Engineer: The target is the type I-E CRISPR-associated protein Cse2/CasB: MSDTIQKKLMILNDSHKKIIDEWFSMLQQRQCKFNGINYNGRKLRAELRRVSLSELIILQDGYTILANKLLNNDSKLAQTDIHYHALQILVNVAVFAELNNDKAPFAAQLSEKVKGGERNYLSKLRFERLLNSETPEEFCQRLIRAVKLRGEKGVNLTSLADGIFLWMQEWYAREHNWPANTNPLKRFSTRWAMDYFSTKNNTKE

The starting antibody Fv is: VH: EVQLQESGAELMKPGASVKISCKATGYSITNGAIEWIKQRPGHSLEWIGEILLYLGRTYYNEKVKGKVTFTADASSNTAYMQLSSLTSEDSAVYYCARANGFYNYWGQGTTLTVSS VL: DIELTQSPATLSVTPGDSVSLSCRASQSVFLYLHWYQQKSHESPRLLIKYAKVLESGIPSRFSGSGSGTDFTLSINSVETEDFGVYFCQQRYSGPYTFGGGTKLDIK

Co-folded model of the target and the binder:
Amino acid sequence: MSDTIQKKLMILNDSHKKIIDEWFSMLQQRQCKFNGINYNGRKLRAELRRVSLSELIILQDGYTILANKLLNNDSKLAQTDIHYHALQILVNVAVFAELNNDKAPFAAQLSEKVKGGERNYLSKLRFERLLNSETPEEFCQRLIRAVKLRGEKGVNLTSLADGIFLWMQEWYAREHNWPANTNPLKRFSTRWAMDYFSTKNNTKE
Amino acid sequence: EVQLQESGAELMKPGASVKISCKATGYSITNGAIEWIKQRPGHSLEWIGEILLYLGRTYYNEKVKGKVTFTADASSNTAYMQLSSLTSEDSAVYYCARANGFYNYWGQGTTLTVSS
Amino acid sequence: DIELTQSPATLSVTPGDSVSLSCRASQSVFLYLHWYQQKSHESPRLLIKYAKVLESGIPSRFSGSGSGTDFTLSINSVETEDFGVYFCQQRYSGPYTFGGGTKLDIK
């Protein structure tokens, strides 16, 4: 798995990956330092998990810590309503991940077989519904479900995050009647479908 | 240290066009959105629209469709708003603002007066 | 378009009074509602973001509450520097509309 060619991300880069990975690691620890301040990361994680979907996440220190580090002048990630909304979705979803597992793209991880059986972690039908989410709230809810189904196997947080940013960008474009990207390899649904239905994951091996 | 400096007051005749500038210092406008807000005397603030340099896209309030054009120059870190076919209804103060989920930085405002 | 209705239009108070300003949205904007203060001949100034979060440098006598459609800006013990016009803005769905404003006047 370490020899797997890493697929190029659409929105995020390696600097963003480092920030997200460090933030997630902090949430697993009872005592940690982030940006010079001491935190109880497990308490922050519990607070994030307790809040209702989307709305109250904005008020939590666990969200603010990531927002200040990821969305600032130095990170070179754009700072727009799209990006703040995408970050809110990311935090709502990522807090339910048990492990940061970057061995494969997130959508490919959803097609892995449960405990040597014939069933994928997320069924094909449910994956197609996820791809066809109509609102940010619906997308967020379906992502939380998918992450929970992975359980102890964990999820690729950066791949998940990159998809969330891309999905939000496309949703924003639809809401503003901007043209869709004509290159199918740059579209959210195509990229995640290619990962989910990859021949490597669907071989009899 | 973030500052937005707008161009000076304009006195224009009906039918003319005007271009208002918004120069940013302390951050790169390529990393975010610049939004424009209109305020007529005695009226509330009116959102005109935005330029998202990150995406190379613009979005206009439907009420100003065909009236307003946004552009920007990354090398000078300056955003522009052009208003065309001016009428007395365009007399207002125009603000630019940095949009990162809210407006924590505003230009000082450009007063446009359109009189016959 | 999401309409924001602010009330009252004008509120006359004496320094030291406590006040509440209302902003009502025509549909839910969740917490994507922000409050600005505008003094005469000045640019607006951010006070409260996301309905409830005080902006850095804003005095603690300001506070915000509400979510969804009903929002309140509260000022405990109004000071002379607080007189001006207060606007709410929603940023849930474009166009990002403002309320009509509440003018806070000295009595």
């Amino acid at each position: 798995m370490s020899d797997t060619i890493q697929k190029k991300l659409m929105i995020l880069n390696d600097s963003h990956k480092k920030i997200i990975d460090e933030w997630f690691s902090m949430l697993q620890q009872r005592q940690c330092k982030f940006n010079g301040i001491n935190y109880n990361g497990r308490k922050l994680r519990a607070e994030l998990r307790r809040v209702s979907l989307s709305e109250l996440i904005i008020l939590q220190d666990g969200y603010t810590i990531l927002a200040n580090k990821l969305l600032n002048n130095d990170s070179k990630l754009a700072q727009t309503d799209i990006h703040y909304h995408a970050l809110q979705i990311l935090v709502n979803v990522a807090v339910f991940a048990e492990l940061n597992n970057d061995k494969a793209p997130f959508a490919a991880q959803l097609s892995e077989k449960v405990k040597g059986g014939e069933r994928n972690y997320l069924s094909k039908l449910r994956f197609e519904r996820l791809l066809n989410s109509e609102t940010p709230e619906e997308f967020c809810q379906r992502l939380i479900r998918a992450v929970k189904l992975r359980g102890e196997k964990g999820v690729n947080l950066t791949s998940l995050a990159d998809g969330i940013f891309l999905w939000m960008q496309e949703w924003y474009a639809r809401e503003h009647n901007w043209p869709a990207n004509t290159n199918p390899l740059k579209r959210f649904s195509t990229r995640w479908a290619m990962d989910y239905f990859s021949t490597k994951n669907n071989t009899k091996e | 240290e973030v500052q937005l400096q707008e161009s000076g007051a304009e006195l224009m005749k009906p039918g003319a066009s005007v271009k208002i500038s918004c120069k940013a210092t302390g951050y790169s406008i390529t990393n975010g959105a610049i939004e424009w807000i209109k305020q007529r005397p005695g009226h509330s603030l009116e959102w005109i629209g935005e330029i998202l340099l990150y995406l190379g896209r613009t979005y206009y309030n439907e009420k100003v469709k065909g009236k307003v054009t946004f552009t920007a120059d990354a090398s000078s870190n300056t955003a522009y708003m052009q208003l065309s076919s001016l009428t007395s209804e365009d007399s207002a103060v125009y603000y630019c603002a940095r949009a990162n989920g809210f407006y924590n930085y505003w230009g000082q405002g450009t007063t446009l007066t359109v009189s016959s | 378009d999401i309409e924001l209705t602010q009330s009252p239009a004008t509120l006359s108070v004496t320094p030291g009074d406590s006040v509440s300003l209302s902003c009502r949205a025509s549909q839910s904007v969740f917490l994507y509602l922000h409050w600005y203060q505008q003094k005469s001949h000045e640019s607006p100034r951010l006070l409260i973001k996301y309905a409830k979060v005080l902006e850095s440098g804003i005095p603690s006598r300001f506070s915000g509450s509400g979510s969804g459609t009903d929002f309140t800006l509260s000022i405990n013990s109004v000071e002379t520097e607080d007189f001006g016009v207060y606007f709410c803005q929603q940023r849930y769905s474009g166009p990002y509309t403002f309320g009509g404003g509440t003018k806070l006047d000295i009595k």

Where does it sit?

Analyst: Across several helices and loops, mainly around Glu55 to Leu59, Ala78 to Gln88 and Gln169 to Trp178. Binder residues carry H: or L: for the heavy or light chain, numbered sequentially along each, and target residues have no prefix. Every structure and binding outcome here comes from computation, with no experiment behind it.

Engineer: Is H:R57I bad news for binding?

Analyst: Neither good nor bad, as predicted, so the starting design remains the current lead. In CDR-H2, H:Arg57 lies against Trp178 and Pro179, while isoleucine keeps only Trp178. The H:Thr58 backbone also loses its hydrogen bond to Trp178, but H:Asn31 finds new ones, perhaps compensating. The positive charge seems dispensable.

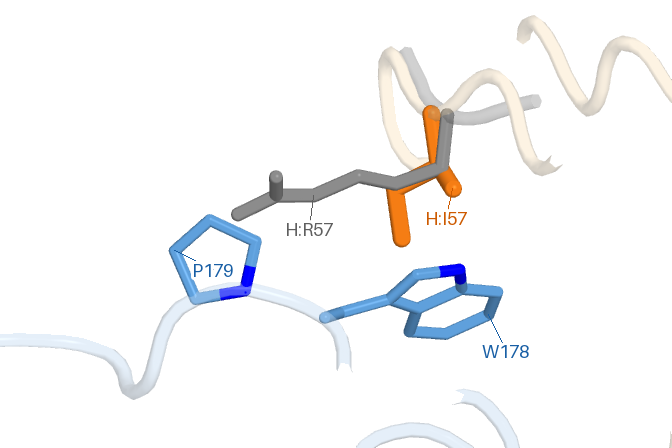
H:R57I beside Trp178 and Pro179, with the old side chain gray, the new one orange and target residues blue. These views use one predicted model apiece and draw its polar contacts as dashes; the description keeps to bonds found in a majority of the models.

Engineer: True or false: H:G32F binds less tightly than the current lead.

Analyst: False; it is predicted to bind more tightly, and becomes the current lead. H:Gly32 in CDR-H1 only grazes Gln79 and Thr80, whereas phenylalanine has a side chain to rest against Gln79. Elsewhere, H:Tyr59 and L:Tyr96 settle against Tyr172, and L:Tyr92 against Glu137, though some contacts with Trp178 and Pro179 go. The benefit may be partly indirect.

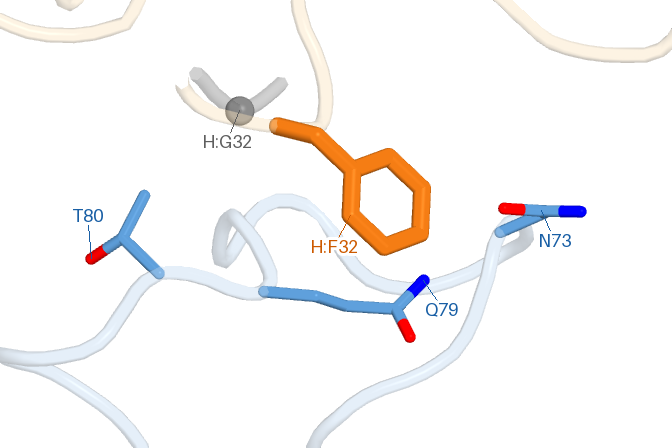
H:G32F with target residues Asn73, Gln79 and Thr80.

Engineer: Any binding penalty from H:R57F?

Analyst: Yes, a predicted penalty, so arginine stays. Phenylalanine still meets Trp178, but H:Tyr59 and L:Tyr96 both lose hold of Tyr172. Since isoleucine is tolerated in the earlier design, the trouble is probably the rigid ring disturbing its neighbors rather than the missing charge.

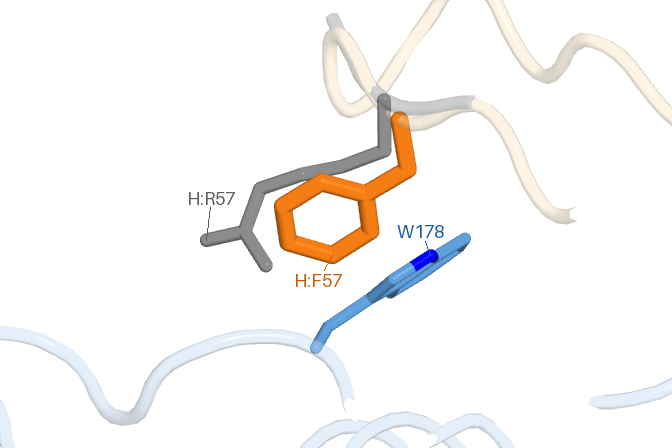
H:R57F next to the target's Trp178.

Engineer: Is H:F32P together with H:L52A harmful or helpful?

Analyst: Very harmful, the predictions say, and neither is kept. In the current lead, H:Phe32 lies against Gln79, and H:Leu52 in CDR-H2 against Thr80. The double variant cannot be placed on the target with confidence, so there are no new contacts to read. Proline restricts the backbone and alanine removes nonpolar bulk, but I can't apportion the blame.

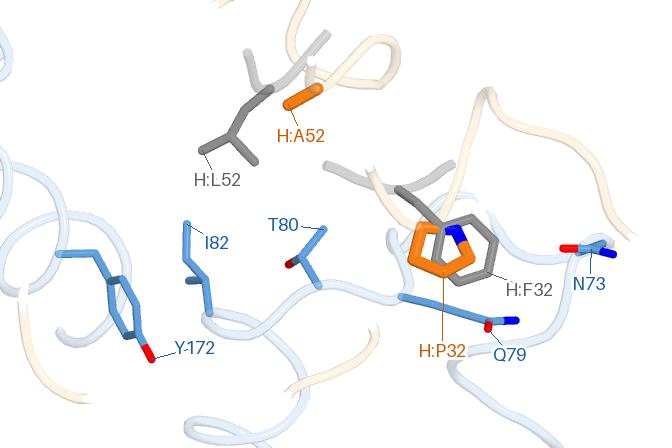
H:F32P and H:L52A with Asn73, Gln79, Thr80, Ile82 and Tyr172.

Engineer: How does L:L31Y with L:S93G stack up against the current lead?

Analyst: Far ahead in predicted binding, so both carry forward. In CDR-L1, tyrosine keeps the leucine's contacts with Glu55 and Leu56, and adds a hydrogen bond to Gln88, which leucine's side chain cannot make. In CDR-L3, glycine gives up the serine's hydrogen bond to Glu175, but the backbone of neighboring L:Gly94 makes one instead, perhaps helped by the added flexibility. H:Tyr54 also engages Thr80. The two changes arrive together, so neither can claim the gain alone.

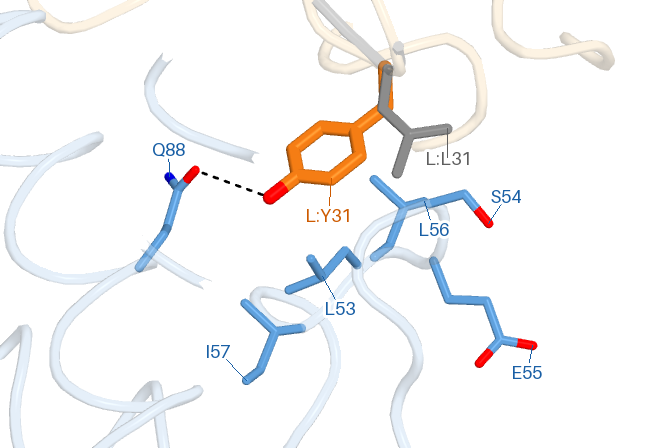
L:L31Y with the target's Leu53 to Ile57 stretch and Gln88.

Engineer: Is H:E50G bad news?

Analyst: Neither good nor bad in the model, and the current lead stands. H:Glu50 in CDR-H2 hydrogen bonds to Tyr172, while glycine makes no lasting contact. H:Tyr59 also leaves Tyr172, and H:Tyr54 leaves Thr80. However, H:Leu52 now meets Thr80, and H:Leu55 and the H:Thr58 backbone reach Trp178. The loop seems to trade one set of contacts for another.

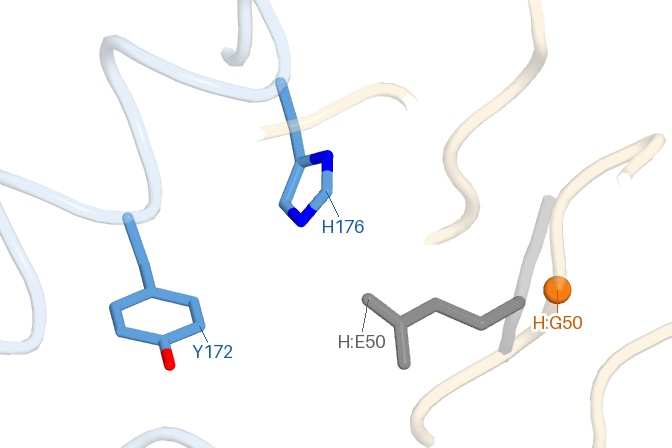
H:E50G with target residues Tyr172 and His176.

Engineer: True or false: L:Y96K binds less tightly than the current lead.

Analyst: False; modelled binding is tighter, and this becomes the current lead. L:Tyr96 in CDR-L3 hydrogen bonds to Tyr172 and presses against both it and His176. Lysine keeps only the hydrogen bond, while the L:Gly94 backbone switches from Glu175 to His176. A slimmer side chain may let the loop settle, and a positive charge may suit the nearby Asp81, although no salt bridge appears from lysine in this design.

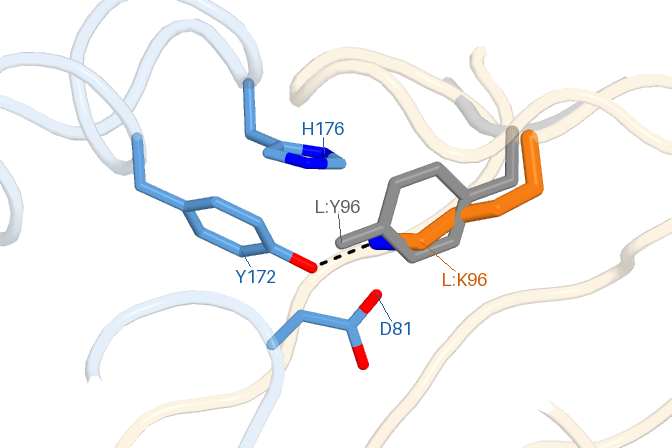
L:Y96K with Asp81, Tyr172 and His176.

Engineer: Any binding penalty from H:L52I plus L:G94W?

Analyst: Yes, the calculation gives a penalty, and both are dropped. Isoleucine, like the leucine in the current lead, only brushes Ile82 and Tyr172, adding a faint touch on Thr80. Tryptophan lies against His176 and hydrogen bonds to it, replacing the glycine's backbone bond. Meanwhile, H:Trp47 loses His176, L:Tyr92 loses Trp171, and H:Asn31 loses Asn73. Crowding by the large ring is plausible, but neither change is isolated.

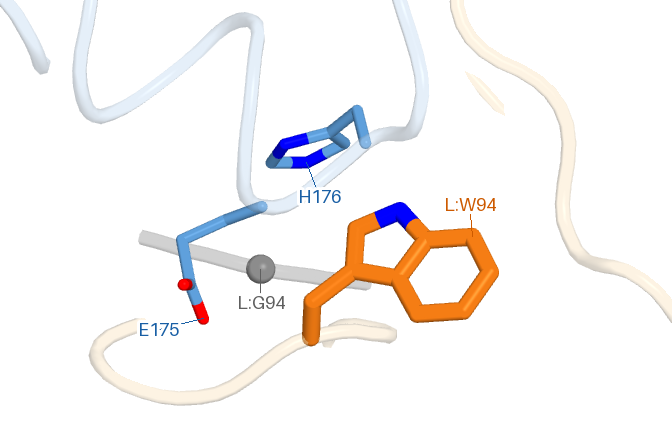
L:G94W beside the target's Glu175 and His176.

Engineer: Is H:L55S harmful or helpful?

Analyst: Neither, going by the prediction, so leucine stays. H:Leu55 in CDR-H2 only skims Ile82 and Gln169, and serine makes no consistent contact. A nonpolar side chain so loosely engaged probably has little to lose.

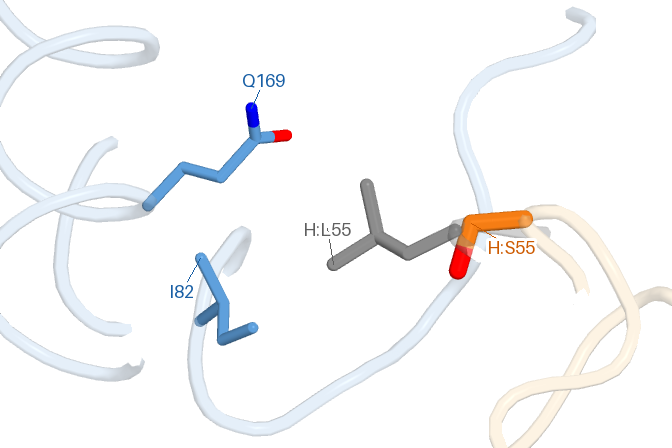
H:L55S with target residues Ile82 and Gln169.

Engineer: How does L:Y92W stack up against the current lead?

Analyst: Behind it in computed binding, so tyrosine remains. In CDR-L3, L:Tyr92 nestles against His85, Glu137 and Trp171, and hydrogen bonds to Glu137. Tryptophan keeps His85 and reaches Pro136, but loses the other two. This spot seems to favor tyrosine's shape and hydroxyl over a larger aromatic surface.

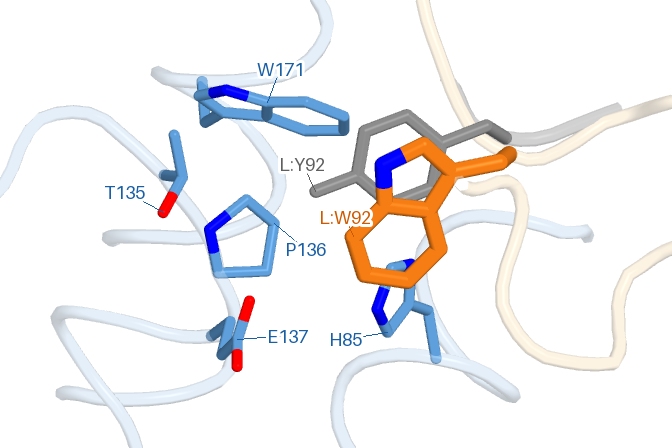
L:Y92W with His85, Thr135, Pro136, Glu137 and Trp171.

Engineer: Is H:F32E bad news?

Analyst: Neither good nor bad for predicted binding, and phenylalanine stays. Glutamate rests against Gln79 as the ring does. That suggests the position needs no aromatic character and can accommodate a charge.

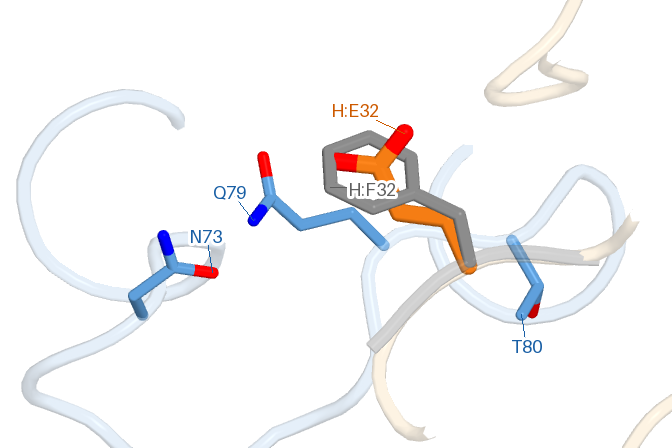
H:F32E near Asn73, Gln79 and Thr80.

Engineer: True or false: H:E35H binds less tightly than the current lead.

Analyst: True, it is expected to bind less tightly, and is set aside. H:Glu35 in CDR-H1 sits close to Asp81, an apparently unfavorable pairing of like charges. Histidine removes that pairing and hardly touches Asp81, and L:Lys96 even gains a salt bridge to the aspartate. H:Asn31 does lose its bond to Asn73, but the contacts don't clearly explain the decline.

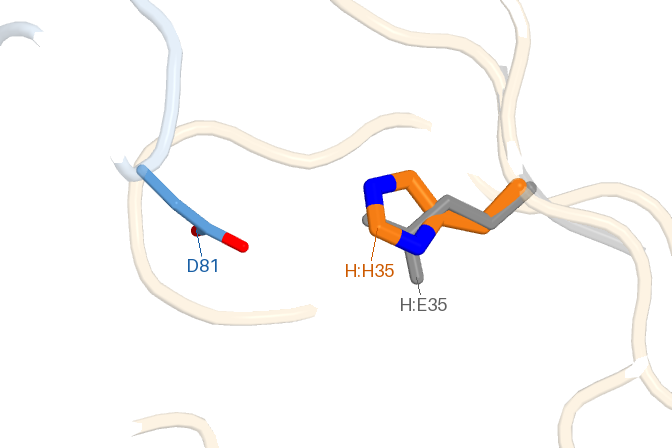
H:E35H beside the target's Asp81.

Engineer: Any binding penalty from H:F32N?

Analyst: None predicted, and no bonus either, so the current lead holds. Asparagine swaps the ring's contact with Gln79 for a hydrogen bond to that residue's backbone. Phenylalanine, glutamate and asparagine all reach Gln79 and fare alike, so what glycine lacks is probably just a side chain that engages it.

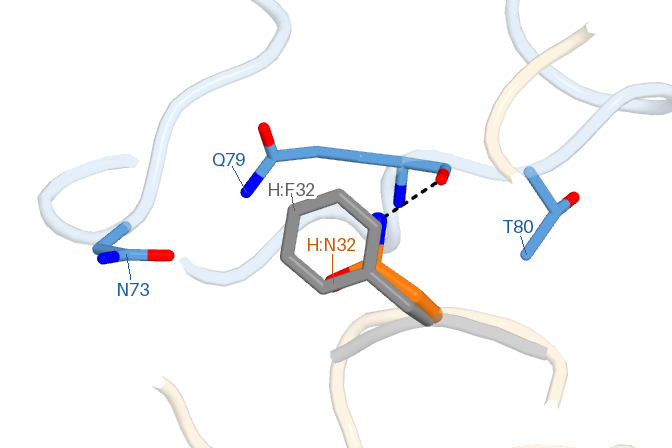
H:F32N with target residues Asn73, Gln79 and Thr80.

Engineer: Is H:N31S harmful or helpful?

Analyst: Neither, as modelled, and asparagine stays. H:Asn31 in CDR-H1 hydrogen bonds to Asn73 and makes a backbone-to-backbone bond with Gln79. Serine keeps only the latter. The Asn73 bond therefore looks expendable, which makes it a poor explanation for the decline with H:E35H.

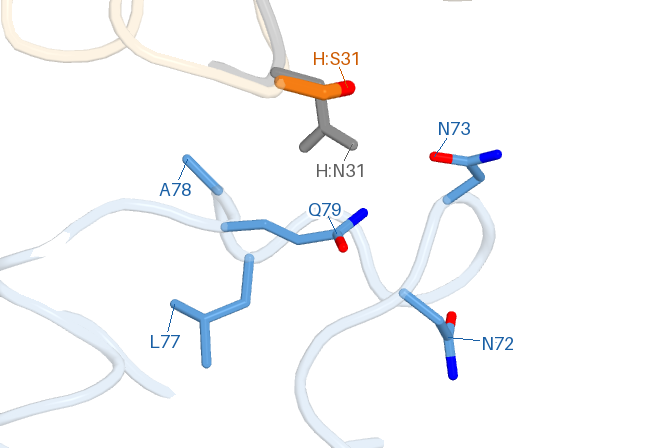
H:N31S with Asn72, Asn73, Leu77, Ala78 and Gln79.

Engineer: Which design comes out best overall?

Analyst: The one carrying H:G32F, L:L31Y, L:S93G and L:Y96K. It has a confidently modelled interface and is predicted to bind far better than the start. Its sequence is: VH: EVQLQESGAELMKPGASVKISCKATGYSITNFAIEWIKQRPGHSLEWIGEILLYLGRTYYNEKVKGKVTFTADASSNTAYMQLSSLTSEDSAVYYCARANGFYNYWGQGTTLTVSS VL: DIELTQSPATLSVTPGDSVSLSCRASQSVFYYLHWYQQKSHESPRLLIKYAKVLESGIPSRFSGSGSGTDFTLSINSVETEDFGVYFCQQRYGGPKTFGGGTKLDIK

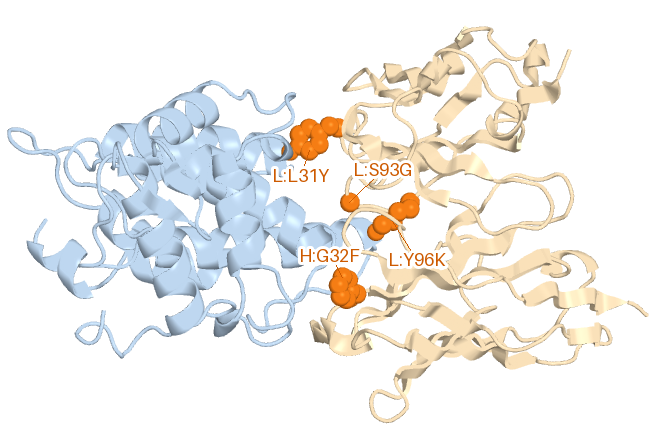
The whole final complex, with the target pale blue, the binder pale orange and side chains that differ from the start as orange spheres.

Engineer: What does this target want from a binder?

Analyst: The predictions favor light-chain tyrosines that both pack and hydrogen bond: L:Tyr31 at Glu55, Leu56 and Gln88, L:Tyr32 at His85 and Gln88, and L:Tyr92 at His85, Glu137 and Trp171. The best design also pairs L:Arg91 with Asp81, uses the backbones of L:Gly93 and L:Gly94 to hold His176, and has lysine rather than tyrosine at L:96, bonded to Tyr172.

On the heavy chain, they favor a side chain at H:32 that reaches Gln79, whether aromatic or polar, while H:Tyr59 covers the surface from Tyr172 to Trp178. H:31, H:50 and H:55 each tolerate a smaller residue.

They argue against phenylalanine at H:57, tryptophan at L:92 and histidine at H:35, even though the last removes a like-charge pairing. They also disfavor H:L52I with L:G94W and, most strongly, H:F32P with H:L52A.